Biochemist: A tyrosine sits at the end of a helix, beside a loop glycine, in a largely hydrophobic site on our target, an anti-sigma-factor from Nitrosomonadales. The sequence may cover just one domain.

The target is: MIVREGDRLVVSGRLTMSTVPELYEVGLQQLDKEDLLVDFSKVEAVDSAAVSMLLCWARAAEARQRSLRVTGLSDDLLSLANLYGVAEMLPQ

The starting minibinder, 70 residues long, is: SRRGMRMLQDAHAYAKREGGAEKGYQFLREQLGLTNREIKAITLEALKDPKYSDEFVFFLAEIADLVAAN

Folding the sequences together gives this model.
Amino acid sequence: MIVREGDRLVVSGRLTMSTVPELYEVGLQQLDKEDLLVDFSKVEAVDSAAVSMLLCWARAAEARQRSLRVTGLSDDLLSLANLYGVAEMLPQ
Amino acid sequence: SRRGMRMLQDAHAYAKREGGAEKGYQFLREQLGLTNREIKAITLEALKDPKYSDEFVFFLAEIADLVAAN
Repeated sequence: MIVREGDRLVVSGRLTMSTVPELYEVGLQQLDKEDLLVDFSKVEAVDSAAVSMLLCWARAAEARQRSLRVTGLSDDLLSLANLYGVAEMLPQ
Repeated sequence: SRRGMRMLQDAHAYAKREGGAEKGYQFLREQLGLTNREIKAITLEALKDPKYSDEFVFFLAEIADLVAAN
């Protein structure tokens, strides 16, 4: 679901309202300690919860004066973010 | 808009009381009489505002999904 692999956190599995709250809290705890690079390339499915998580992580990183970058965002997730008009707010 | 935001906050409070985001969507459609287009517009505008609580942002995500499904 979310594990550290070297210099990054790797997210995997499904990102839905049932799974995202726990993943979100892990990211917040890490942002208290360090800058983050998060890899989404192993994510299997997303809904709007994934977009909300990324937006909230970006807000949390800014509030903590931390750098947050994400990689490997799927076409599905980018399409959802574009539909909501927030694609440019994602921390890519 | 402030009025759109207040309607979404009221829907969120209703959803928490009545058993979930589907009830909040029903509140917007049936009690406030908003169309899907209107709900989508106020929801997307609200998602761009960085000062709302994380709980509210997740509720907006559920509303957006419900709008898309109907």

How do we judge substitutions against the surface around that tyrosine, Y84?

Structural biologist: Every structure here is computed, and every verdict on binding comes from assessing those modelled interfaces, with nothing measured. Each design is compared with its parent, the best sequence so far. The starting binder has no reliable placement on the target.

Biochemist: What does D65E do in the binder's fourth helix?

Structural biologist: It is predicted to be neutral, so the parent stays. E65 hydrogen-bonds to the side chain and backbone of target S48, but also lies against target D47. Repulsion between the two acids may offset those bonds.

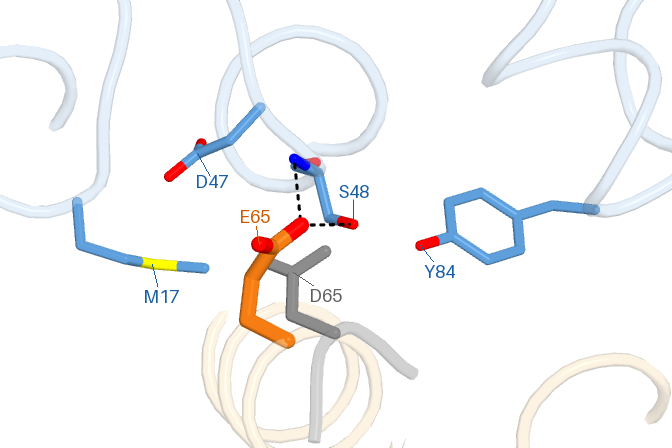
Binder D65E is shown with the old side chain gray, the new one orange, and target M17, D47, S48 and Y84 blue. Dashes in these pictures mark polar contacts in a single prediction; some don't hold up in repeat predictions, and the text doesn't count them.

Biochemist: And F58M, in the same helix?

Structural biologist: That design is expected to be a weaker binder. A flexible thioether replaces a rigid aromatic ring, but neither version docks convincingly, so contacts cannot explain the difference.

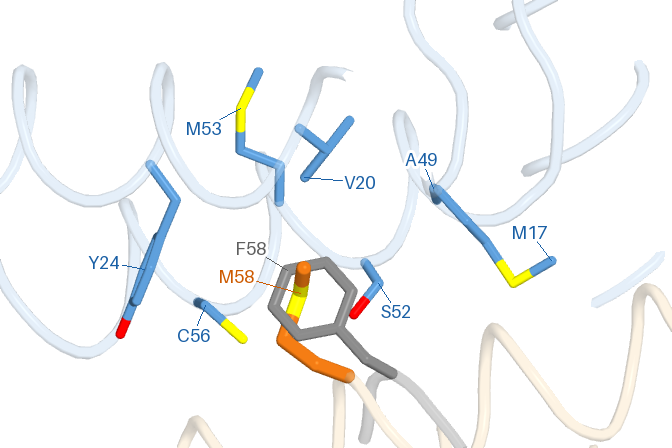
Binder F58M appears with target residues including V20, Y24, S52 and C56.

Biochemist: What about L47H in the binder's third helix, together with E62N in the fourth?

Structural biologist: The pair is predicted to be deleterious. One substitution makes a hydrophobic position more polar and the other removes a charge. With no dependable complex before or after, I cannot say which matters.

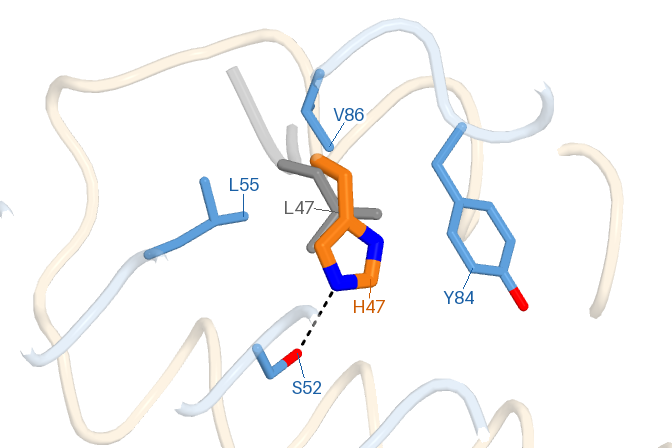
Binder L47H is drawn with target S52, L55, Y84 and V86.

Biochemist: How does the binder fare with F58W?

Structural biologist: It is expected to be a weaker binder. Tryptophan is still aromatic but bulkier, which might matter, although the placement remains too uncertain to tell. The starting sequence is still the parent.

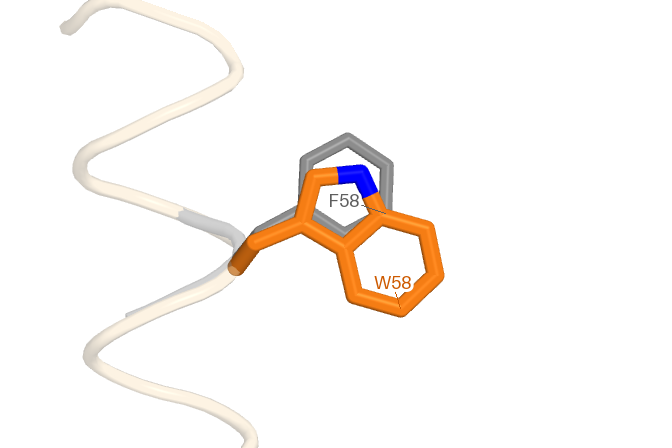
F58W is shown with the old binder laid onto the new pose.

Biochemist: Suppose the binder takes L44F in helix three and Y52F in the following loop.

Structural biologist: Together they are predicted to be beneficial, and this design becomes the parent. The binder now adopts a defined position, with F44 against target L83 and Y84. Its F52, lacking the tyrosine hydroxyl, only grazes target R59. Hydrophobic packing may help, but neither substitution can take the credit alone.

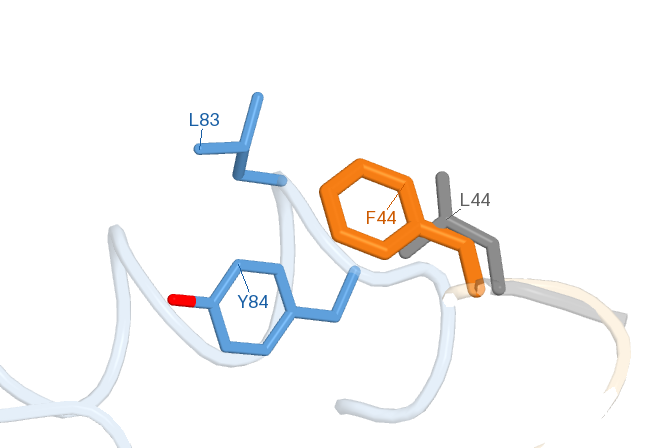
Binder L44F is shown beside target L83 and Y84.

Biochemist: From that parent, what happens with D49Q in the loop and A61Q in helix four?

Structural biologist: This is expected to be a much weaker binder. In the parent, the D49 backbone hydrogen-bonds to target R59 and A61 rests on target S48. With both glutamines, the defined placement disappears. A long polar side chain may fit poorly at binder position 61, though the loop change could also contribute.

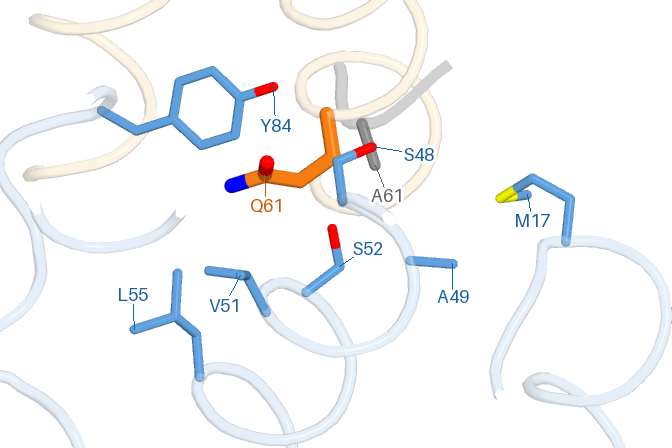
Binder A61Q appears with target residues including S48, V51, S52 and Y84.

Biochemist: What of F58N in the binder?

Structural biologist: It is predicted to be strongly deleterious. The parent's F58 lies across target M17, V20, Y24, S52 and M53, whereas the asparagine design finds no settled position. A small amide probably cannot cover that mostly nonpolar patch as a phenyl ring does.

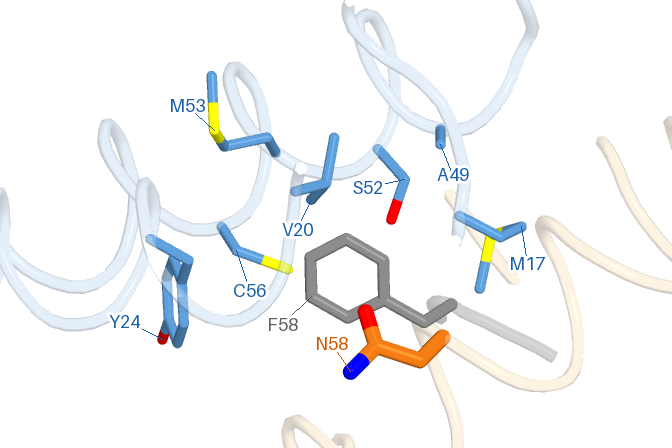
Binder F58N is drawn with target residues including M17, V20, Y24 and M53.

Biochemist: And the binder pair L47V and D49R?

Structural biologist: A much weaker binder is expected. The parent's L47 touches target Y84, and both original residues hydrogen-bond through their backbones to target R59. Afterwards the docking is uncertain. Valine has less reach than leucine, and a new arginine could repel R59, but these possibilities cannot be separated.

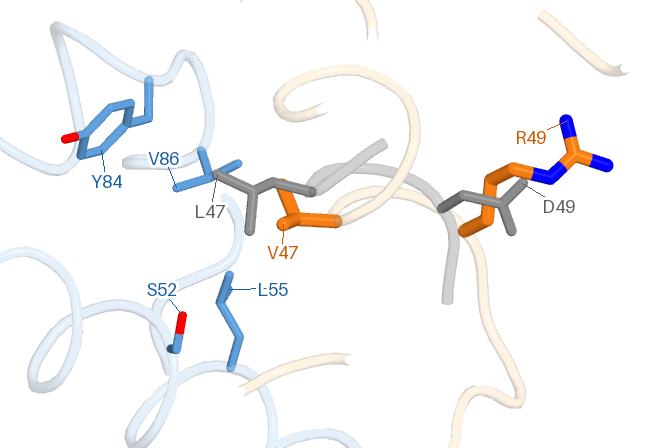
Binder L47V and D49R are shown with target S52, L55, Y84 and V86.

Biochemist: What comes of F44Q in the binder's third helix with V57E in its fourth?

Structural biologist: The combination is predicted to be strongly deleterious. The parent's F44 rests on target L83 and Y84, while its V57 contacts target S52 and C56, with a backbone hydrogen bond to S52. The new design has no clear position on the target. An amide and an acid probably make poor replacements for those nonpolar side chains, though either could account for the loss.

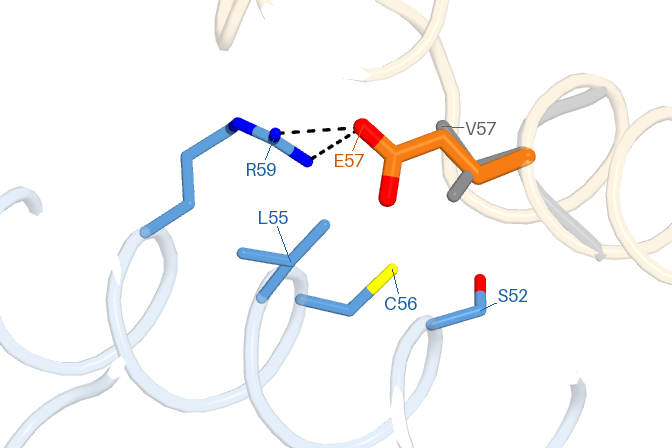
Binder V57E is drawn with target S52, L55, C56 and R59.

Biochemist: What does D49Y do alone in the binder's loop?

Structural biologist: It is predicted to be deleterious. The backbone hydrogen bond to target R59 goes, and the tyrosine finds no lasting partner on the target. Aspartate may favor a loop shape that presents the backbone to that arginine.

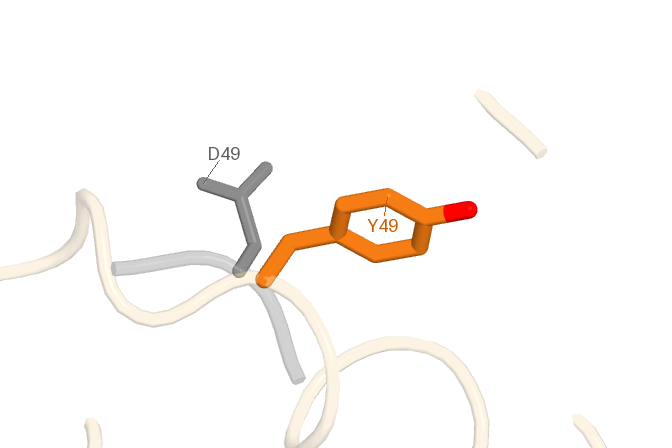
Binder D49Y is shown with no target residue near enough to draw.

Biochemist: How about A61V in the binder's fourth helix?

Structural biologist: That is expected to be a much stronger binder, and it becomes the parent. Alanine reaches only target S48, while valine also meets S52 and Y84. Its compact hydrophobic branch plausibly fills space that alanine leaves empty. Nearby, binder F44 trades target L83 for G85, and binder L47 trades target Y84 for V86. Binder V57 gains target L55, and binder K48 leaves target G85.

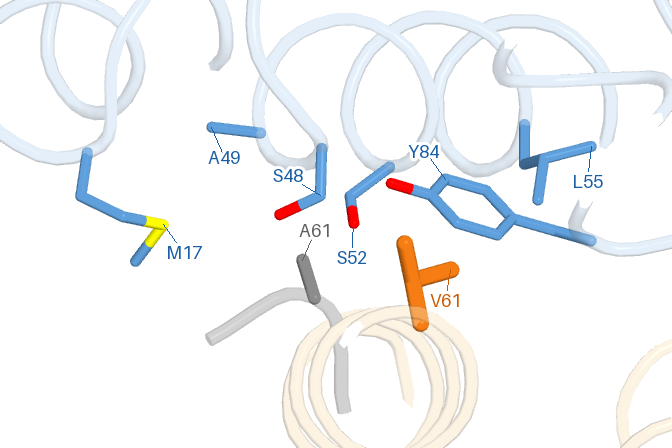
Binder A61V appears with target residues including S48, S52, L55 and Y84.

Biochemist: With that valine in place, what do L47F and D65E do?

Structural biologist: They are predicted to be strongly deleterious. Binder F47 keeps the contact with target V86 and adds L55 and M89, while E65 hydrogen-bonds to target S48 instead of Y84. However, binder F44 loses target Y84 and G85, and binder D54 loses its salt bridge to target R59, although the binder's D49 backbone gains a bond there. Since D65E looks neutral in the starting sequence, I suspect the larger ring displaces its neighbors, but the parent differs here.

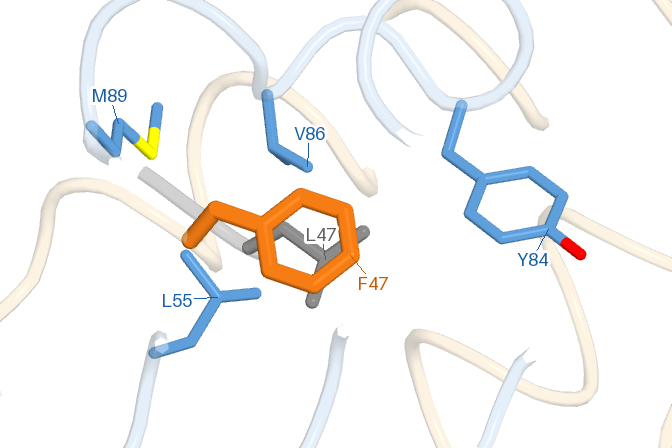
Binder L47F is drawn with target L55, Y84, V86 and M89.

Biochemist: What if the binder takes two leucines, F44L and F58L?

Structural biologist: The result is expected to be a much weaker binder. The parent's F44 contacts target Y84 and G85, and its F58 covers target V20, Y24, S52 and C56. The leucine design has no trustworthy placement. The other substitutions at position 58 point toward losing that ring as a cause, without isolating it.

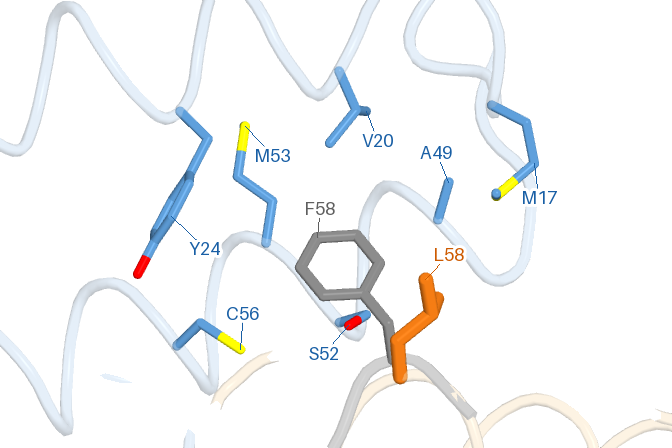
Binder F58L is shown with target residues including V20, Y24, S52 and C56.

Biochemist: And F44V by itself?

Structural biologist: It is predicted to be beneficial and is carried forward. Binder V44 only brushes target Y84 and G85, where phenylalanine makes fuller contact. Meanwhile, binder K40 gains a hydrogen bond to the target's L83 backbone, binder K48 meets target M89, and the binder's D49 backbone bonds to target R59. Binder V57 loses target L55. Valine may let helix three settle more favorably, so the benefit seems indirect.

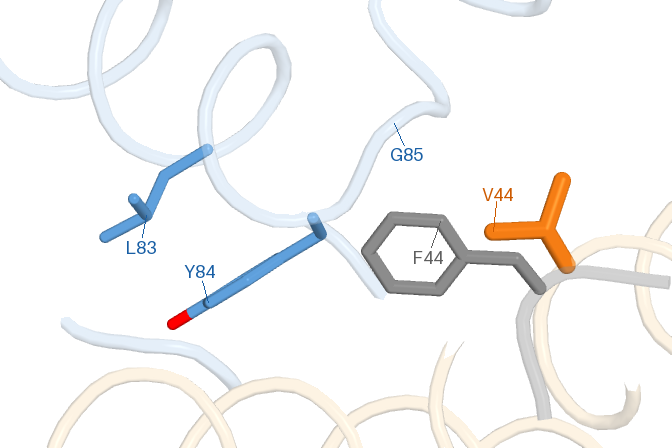
Binder F44V appears beside target L83, Y84 and G85.

Biochemist: What about A69N, near the binder's C terminus?

Structural biologist: Predicted binding is essentially unchanged, and the parent stays. Neither side chain makes persistent contact with the target, which probably explains the tolerance.

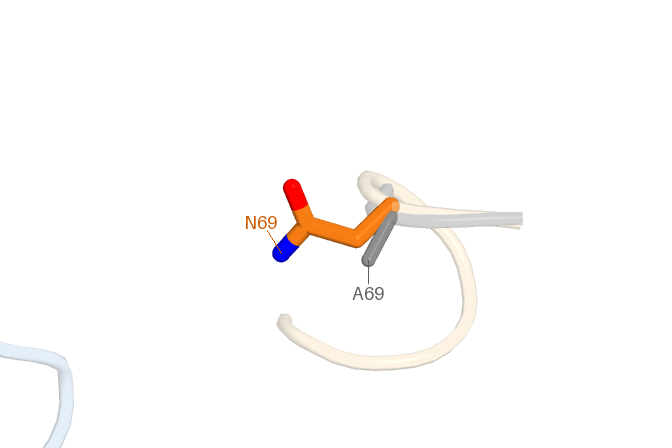
Binder A69N is shown with no target residue close enough to include.

Biochemist: How do V61N and A64F fare together in helix four?

Structural biologist: They are predicted to be strongly deleterious. The parent's V61 nestles among target S48, V51, S52 and Y84, and its A64 also touches Y84. The new design no longer docks reliably. Burying an amide could be costly, and a phenyl ring could crowd the tyrosine; either or both may be responsible.

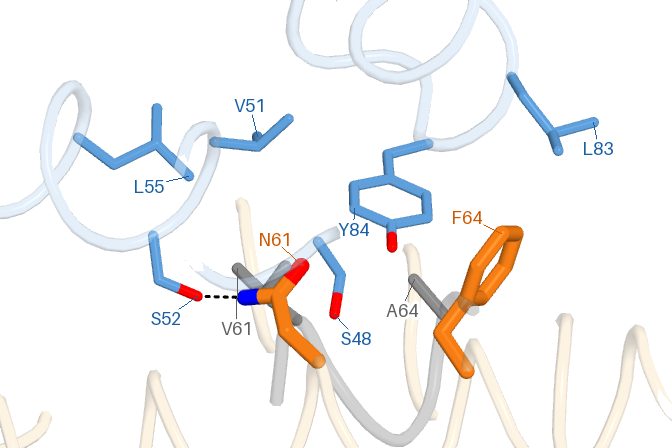
Binder V61N and A64F are drawn with target residues including S48, V51, S52 and Y84.

Biochemist: And L47K in the binder's third helix?

Structural biologist: That is expected to be a much weaker binder. Leucine lies against target V86, and with lysine the complex becomes ill-defined. A charged side chain probably suits this hydrophobic spot poorly.

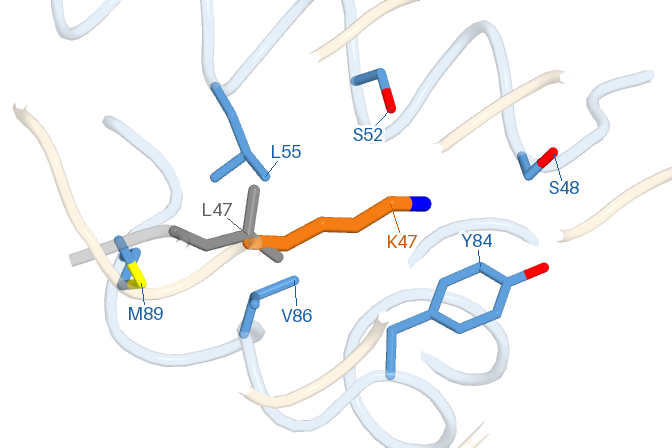
Binder L47K appears with target residues including L55, Y84, V86 and M89.

Biochemist: Which design ranks highest overall?

Structural biologist: The one carrying L44V, Y52F and A61V relative to the start. It is expected to be a much stronger binder than the starting design, and its interface is modelled with confidence.

Its sequence is: SRRGMRMLQDAHAYAKREGGAEKGYQFLREQLGLTNREIKAITVEALKDPKFSDEFVFFLVEIADLVAAN

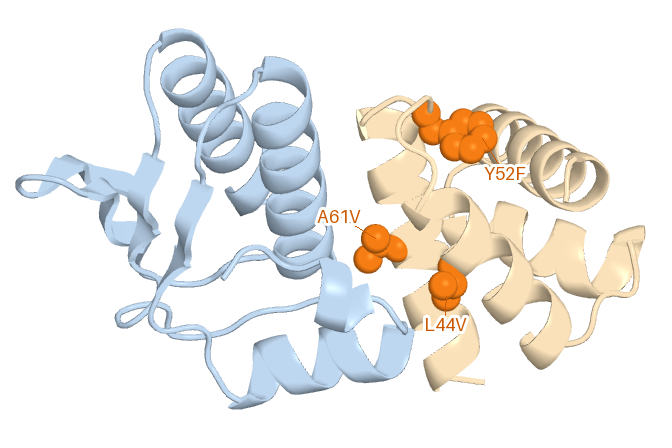
The whole complex shows the target in pale blue and the binder in pale orange, with the side chains changed by L44V, Y52F and A61V as orange spheres.

Biochemist: So what does this target want from a binder?

Structural biologist: The predictions favor a closely fitted hydrophobic face on binder helix four. Phenylalanine at 58 covers target V20, Y24, S52 and C56, and valine at 61 fits between target S48, V51, S52 and Y84. Binder V57, A64 and A68 extend that face. Two binder aspartates flank its center: D54 forms a salt bridge with target R59 and a hydrogen bond with Y24, while D65 hydrogen-bonds to target Y84.

On binder helix three, they favor leucine at 47 against target V86, and valine over phenylalanine at 44, with K40 and K48 reaching target L83 and M89. In the binder's loop they favor keeping D49, whose backbone joins that of F52 in bonding to target R59.

They argue against replacing binder F58, even with another aromatic residue such as tryptophan, and against lysine at 47 or tyrosine at 49. Polar residues at 57 or 61 and large rings at 47 or 64 also look unfavorable, though that evidence comes only from paired substitutions.